User: The target is an HTH MerR-type domain-containing protein from Pseudomonadota: MSKFFKIKQASEQTGVHLETIRYYEKQGLIAPTHQQNGYRVFDENQLEQLRFIKTCRNIGLSLSNIKTLLQLQQTPNKQCNEINALAEQHLAYLDEQITELQQVKTFLMQFVGCENKTVDKCQIIQGIKEKE

The starting minibinder has 89 residues: GEKLKKKLLRKQMRREAKEMAKVLEKVYKEEEGEDEDKDVPNSPIDVLSHALLDFEGLMAAGASNEELIAQHAKVQTAFEKLMEAKAAQ

Here is the predicted structure of the unmutated complex.
């Protein structure tokens, strides 16, 4: 038996604010059924779509990219032309973010990963002395 | 320089948007619609929330300062409308 959820229930079960759900509908990311009494109703698949959108937003995907991914999930014999361009663009962005994070990691490692064989040979200690 | 002025402007707009979002969160706590499940388009809360989401999206996409300025003005207008609606209550 299919279960249906009103927008408040959908918000509670997905952790997406009600107005954000309305925003996603306005942007064409989801299409809930509008009952004759004026209520939006969501089925379980649409709750999974809301959770998917939330996850994609958390990792930095734009709504335009998310819309493309949602459309591709609905097309089992898809043409991959647009996916390749989208993937390459997103991968370049992700590579840039990874590079920036690795630079911060490398900087911090010089203060944590000191081998401490002797004080005069420790890179962390030598860095402190040069600052003095 | 010109690069420093642009960077400071983006930082200021982000800070102002965060302050308006804090006020919106307080409004969420104070406002309870009689029937939140009913389709109620373009409420002052929706307008401000959507304008803030658009601004955050432009920031994340690396949009130009011109685009950010235009969207930030929409956020400010929506915020003023929300405050006017609250004052009428």
């Amino acid at each position: 038996m299919s279960k249906f959820f009103k927008i408040k229930q959908a918000s509670e079960q997905t952790g997406v604010h009600l107005e954000t759900i309305r925003y996603y509908e306005k942007q064409g990311l989801i299409a809930p059924t509008h009952q004759q009494n004026g209520y939006r109703v969501f089925d379980e698949n649409q709750l999974e779509q809301l959770r998917f959108i939330k996850t994609c937003r958390n990792i930095g995907l734009s709504l335009s990219n998310i819309k493309t991914l949602l459309q591709l999930q609905q097309t089992p014999n898809k043409q991959c032309n647009e996916i390749n361009a989208l993937a390459e663009q997103h991968l370049a962005y992700l590579d840039e973010q990874i590079t920036e994070l690795q630079q911060v990691k490398t900087f911090l490692m010089q203060f944590v990963g000191c081998e401490n064989k002797t004080v005069d040979k420790c890179q962390i200690i030598q860095g402190i002395k040069e600052k003095e | 320089g010109e690069k420093l002025k642009k960077k400071l402007l983006r930082k200021q707009m982000r800070r102002e948007a965060k302050e308006m979002a804090k006020v919106l969160e307080k409004v969420y706590k104070e406002e309870e619609g009689e029937d939140e499940d009913k389709d109620v388009p373009n409420s002052p809360i929706d307008v401000l929330s959507h304008a803030l989401l658009d601004f955050e999206g432009l920031m994340a996409a690396g949009a130009s300062n011109e685009e950010l300025i235009a969207q930030h003005a929409k956020v400010q207008t929506a915020f003023e409308k929300l405050m006017e609606a609250k004052a009428a209550q």

What is the site like?

Reply: On the target, one stretch runs from His17 through Glu19 and Arg22 to Tyr23. The site also takes in Lys6, Lys8 and the strand residues Tyr39 and Arg40, a region from Arg57 to Ile66, and a helical surface from Tyr93 to Phe107. All structures and binding outcomes here are computed, not measured.

User: What does Asp35Trp do in the binder's loop?

Reply: The modelled interaction stays about the same. Neither this design nor the start has a reliable placement on the target, so contacts cannot be compared. The start remains the running best.

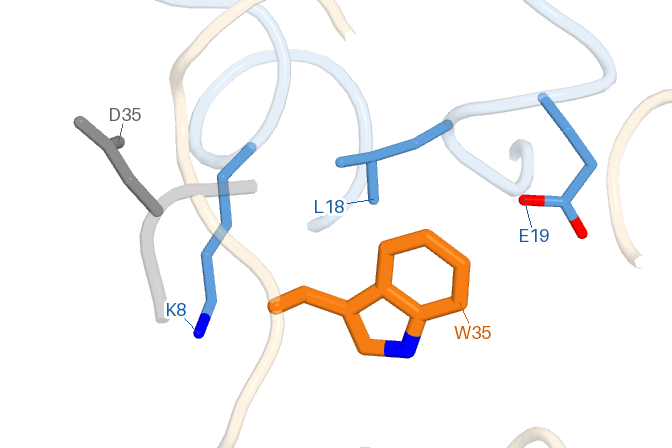
Asp35Trp with target Lys8, Leu18 and Glu19, showing the old side chain in gray, the new in orange and target residues in blue. Throughout, dashed lines are the polar contacts of just the one model drawn; the text follows the consensus of the predictions, so the two can differ.

User: And Asp54Tyr, in the binder's second helix?

Reply: It weakens the modelled interaction and is dropped. An acid becomes a bulky aromatic, but with both placements uncertain, the cause is unclear.

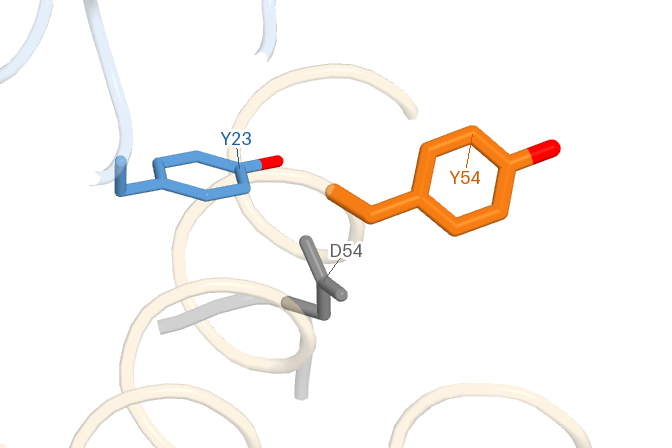
Asp54Tyr with target Tyr23.

User: What about His50Ile, one turn earlier?

Reply: The modelled interaction is again weaker than the start's, so His50 stays. Isoleucine lacks histidine's hydrogen-bonding groups, though there are no dependable contacts to explain the result.

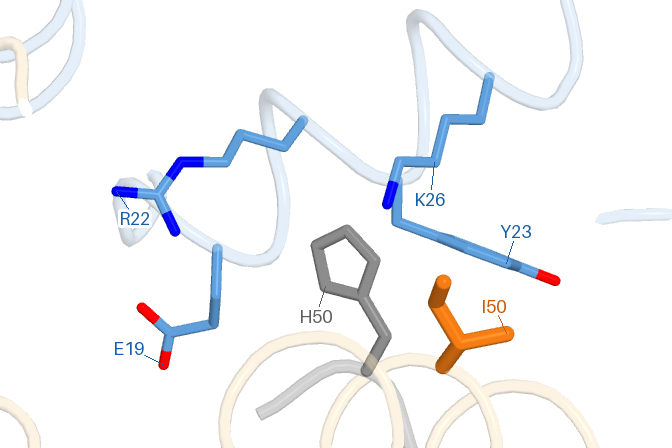
His50Ile with target Glu19, Arg22, Tyr23 and Lys26.

User: How does Tyr28Glu fare in the first helix?

Reply: The modelled interaction gets stronger, and this design becomes the running best. The binder now has a defined placement, with Glu28 hydrogen-bonding to target His17 and resting against it and Glu19. That bond may outweigh the cost of bringing two acids close together.

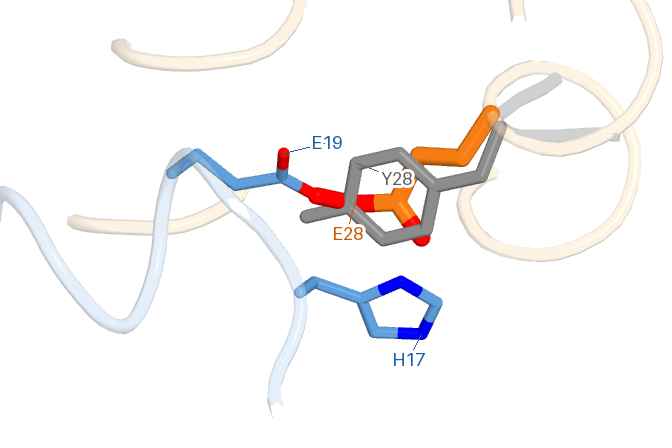
Tyr28Glu with target His17 and Glu19.

User: What does Ala60Val do in the second helix?

Reply: It leaves the modelled interaction essentially unchanged, so Ala60 is kept. Alanine only grazes target Ser62 and Tyr93, while the larger valine sits against both, apparently to little effect.

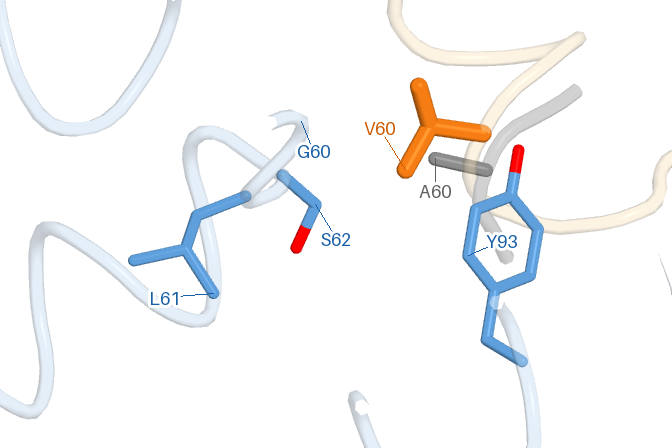
Ala60Val with target Gly60, Leu61, Ser62 and Tyr93.

User: And His50Arg?

Reply: The modelled interaction becomes far weaker. In the running best, His50 hydrogen-bonds to the backbone of target Glu19 and lies against target Tyr23. With arginine, the binder's placement is uncertain. Since isoleucine also does poorly, the position may need a compact ring that can both pack and hydrogen-bond.

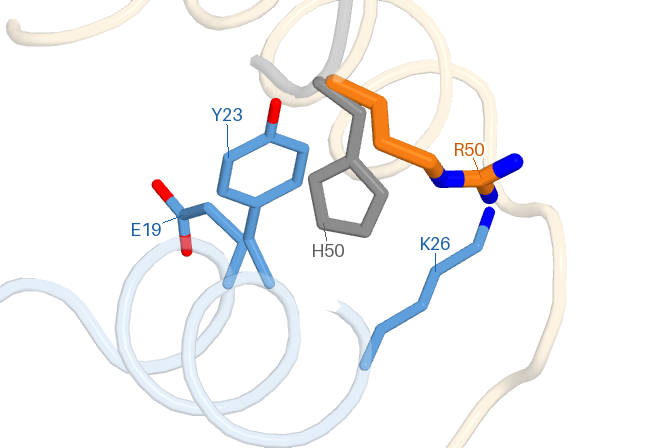
His50Arg with target Glu19, Tyr23 and Lys26.

User: What happens with Glu56Pro, in the same helix?

Reply: This design has a much weaker modelled interaction. Glu56 forms a salt bridge with target Arg57, whereas the proline design has no clear binding position. Proline removes the charge and tends to disrupt helices, and either could be responsible.

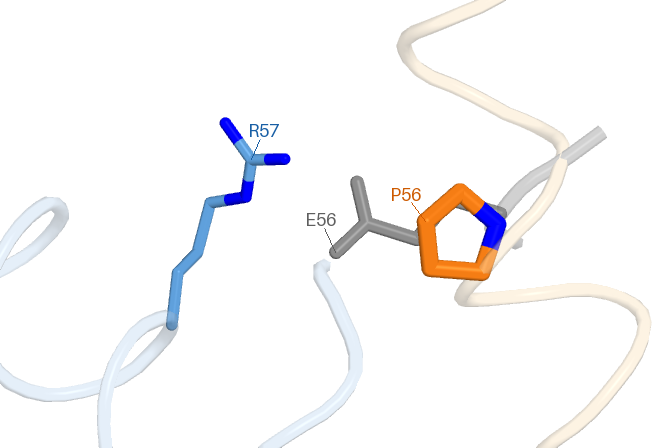
Glu56Pro with target Arg57.

User: How about Ile45Tyr, earlier in that helix?

Reply: The modelled interaction weakens, so Ile45 stays. Isoleucine rests against target Glu19, and with tyrosine the complex is no longer reliably predicted. The larger ring may fit that space poorly.

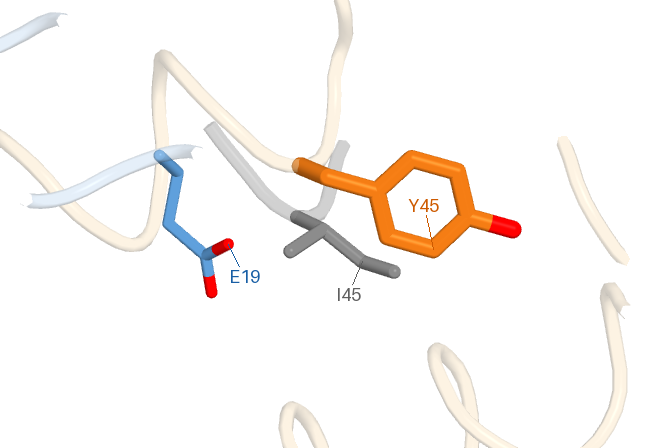
Ile45Tyr with target Glu19.

User: What does Glu28Arg do?

Reply: It weakens the modelled interaction sharply. Arginine might seem a natural partner for target Glu19, yet the design loses its defined placement. Giving up glutamate's hydrogen bond to target His17 may matter more here than matching the nearby charge.

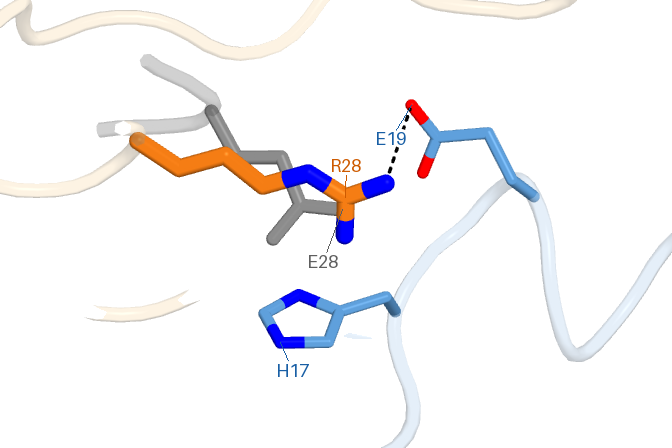
Glu28Arg with target His17 and Glu19.

User: And Asp54Gly?

Reply: The modelled interaction is far weaker than in the running best. Asp54 hydrogen-bonds to target Tyr23 and packs against it, while the glycine design cannot be placed reliably. Glycine may also loosen the helix, but tyrosine's earlier result suggests that the short, polar side chain itself matters.

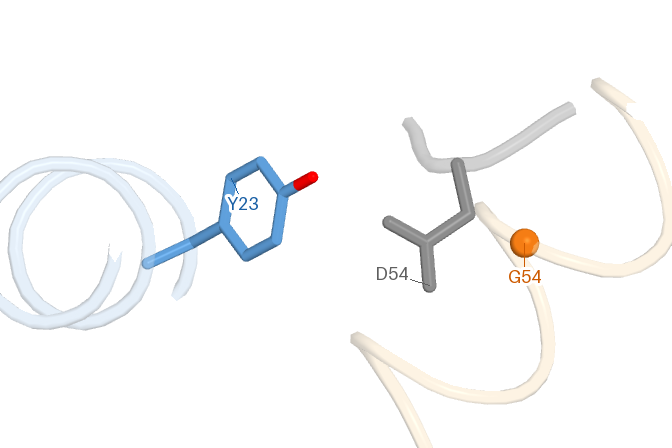
Asp54Gly with target Tyr23.

User: What about Glu2Asp, Glu28Tyr and Asp46Ser together?

Reply: Together they strengthen the modelled interaction, and all three enter the running best. Position 2, in the first helix, makes no lasting contact either way. The restored Tyr28 lies against target His17 and Glu19, without glutamate's hydrogen bond or its like charge. In the second helix, Asp46 pairs with target Arg22 but also sits near acidic Glu19, whereas Ser46 hydrogen-bonds to Glu19.

Target Arg22 gains a salt bridge with binder Asp39 and a hydrogen bond to the backbone of binder Lys38, while binder Ile45 loses its contact with Glu19. Less repulsion around Glu19 could explain the gain, and why Tyr28 fares better than in the start, but no edit is isolated here.

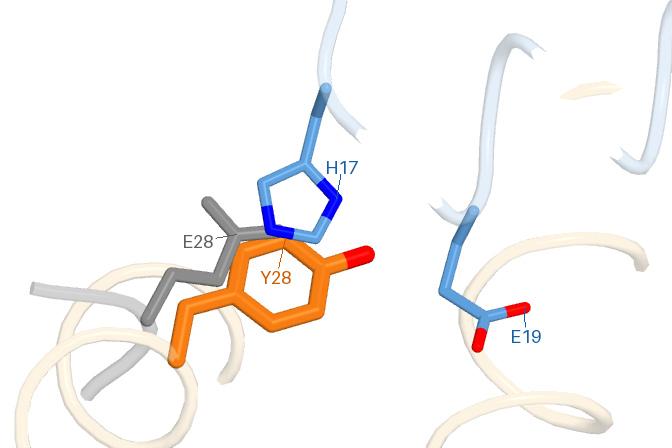
Glu28Tyr with target His17 and Glu19.

User: How does Glu36Asp fare in the loop?

Reply: The modelled interaction holds steady, and Glu36 stays. Both acids touch target Leu18 and hydrogen-bond to target Arg22 through their backbone. The shorter aspartate adds packing and a salt bridge with target Lys8, without an evident predicted benefit.

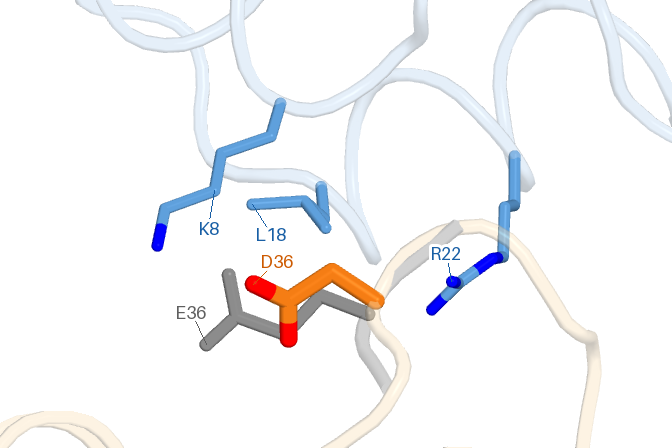
Glu36Asp with target Lys8, Leu18 and Arg22.

User: And Gly57Phe, in the second helix?

Reply: The modelled interaction gets far stronger, making this the running best. Glycine has no consistent contact, while phenylalanine nestles against target Tyr23, Arg57, Ser62, Leu63 and Ile66. The backbone of binder Met59 also gains a hydrogen bond to target Tyr93. The ring probably fills a largely hydrophobic hollow, and replacing glycine may steady the helix too.

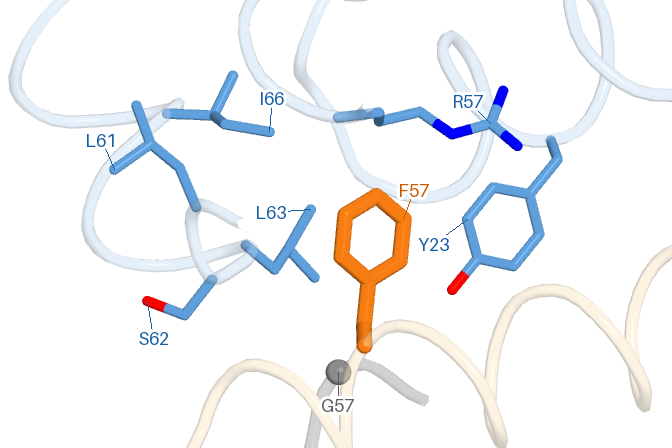
Gly57Phe with target Tyr23, Arg57, Leu61, Ser62, Leu63 and Ile66.

User: What do Leu8Phe, Arg14Glu and Ser46Thr do together?

Reply: There is little change in the modelled interaction, and none is carried forward. In the first helix, Leu8 rests on target Val104 and Arg14 brushes target Gln97, but neither replacement holds a contact. Thr46 keeps a hydrogen bond to target Glu19 and adds packing there, while binder His50 loses a hydrogen bond to that residue. Gains and losses may cancel, but the separate effects are unknown.

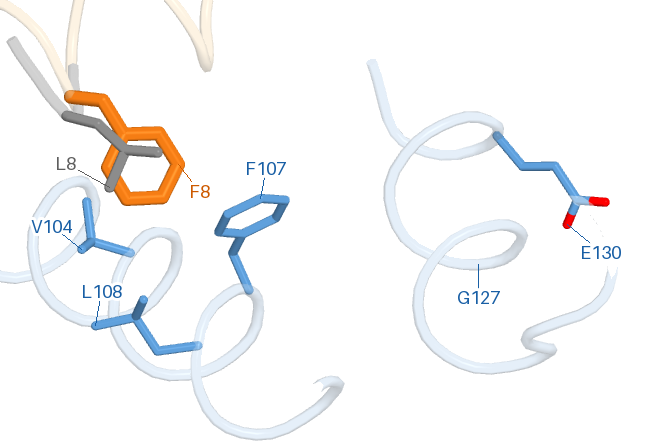
Leu8Phe with target Val104, Phe107, Leu108, Gly127 and Glu130.

User: What about Lys7Ile, in the first helix?

Reply: It gives a stronger modelled interaction and joins the running best. Lysine hydrogen-bonds to target Gln103, whereas isoleucine packs against target Glu100 and Gln103. These polar residues have nonpolar stems, and covering them may be worth more than a hydrogen bond from a flexible lysine.

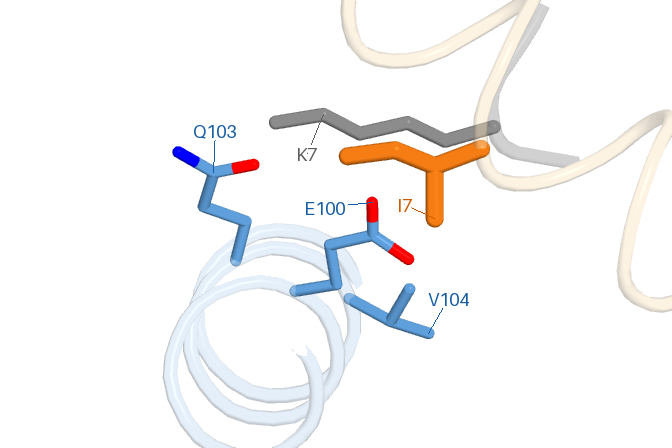
Lys7Ile with target Glu100, Gln103 and Val104.

User: And Asp37Glu, in the loop?

Reply: The modelled interaction is about as strong as before, so Asp37 stays. Both acids lie against target Lys6 and Tyr39, and the extra length brings no new partner.

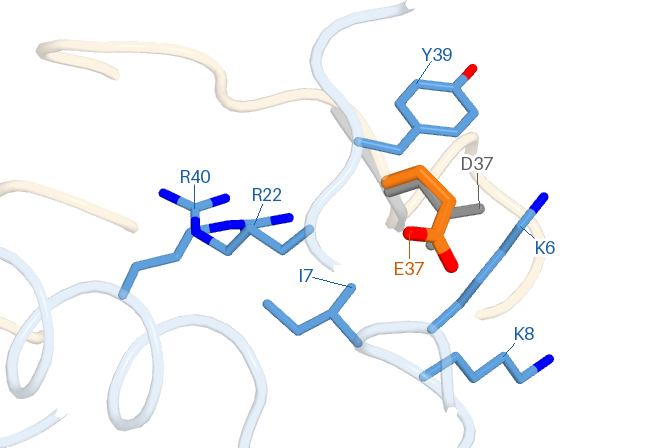
Asp37Glu with target Lys6, Ile7, Lys8, Arg22, Tyr39 and Arg40.

User: How do the designs compare overall?

Reply: The best carries Glu2Asp, Lys7Ile, Asp46Ser and Gly57Phe, and its modelled interaction is far stronger than the start's, with a confidently predicted interface. Its sequence is: GDKLKKILLRKQMRREAKEMAKVLEKVYKEEEGEDEDKDVPNSPISVLSHALLDFEFLMAAGASNEELIAQHAKVQTAFEKLMEAKAAQ

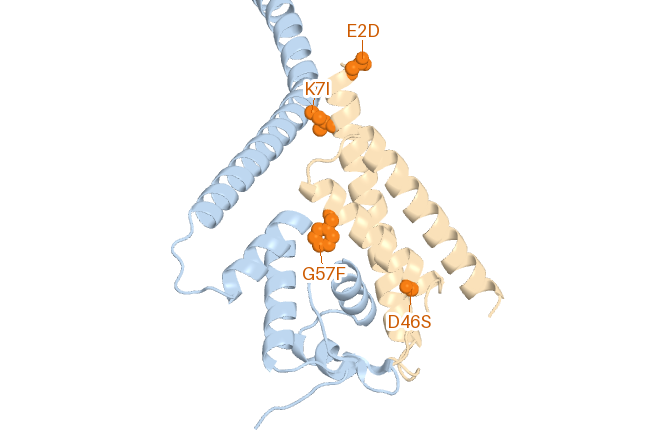
The whole final complex, with the target pale blue, the binder pale orange and side chains that differ from the start as orange spheres.

User: What does this target want from a binder?

Reply: The predictions favor a second helix that surrounds target Tyr23 with a large hydrophobic ring at binder position 57, histidine at 50 and a short acid at 54, alongside Leu53. They also favor keeping Glu56 opposite target Arg57. A small hydroxyl side chain at 46 appears to suit target Glu19, though that evidence comes from combined edits.

In the best model, the first helix lays nonpolar Leu4, Ile7 and Leu8 along the target surface from Glu100 to Phe107, while Arg10 pairs with target Glu100 and Tyr28 meets target His17. The acidic loop from Asp35 to Asp39 engages target Lys6, Lys8, Arg22, Tyr39 and Arg40, with either acid tolerated at binder positions 36 and 37.

In the designs where they appear, the predictions disfavor arginine at 28, tyrosine at 45, isoleucine or arginine at 50, glycine or tyrosine at 54, and proline at 56.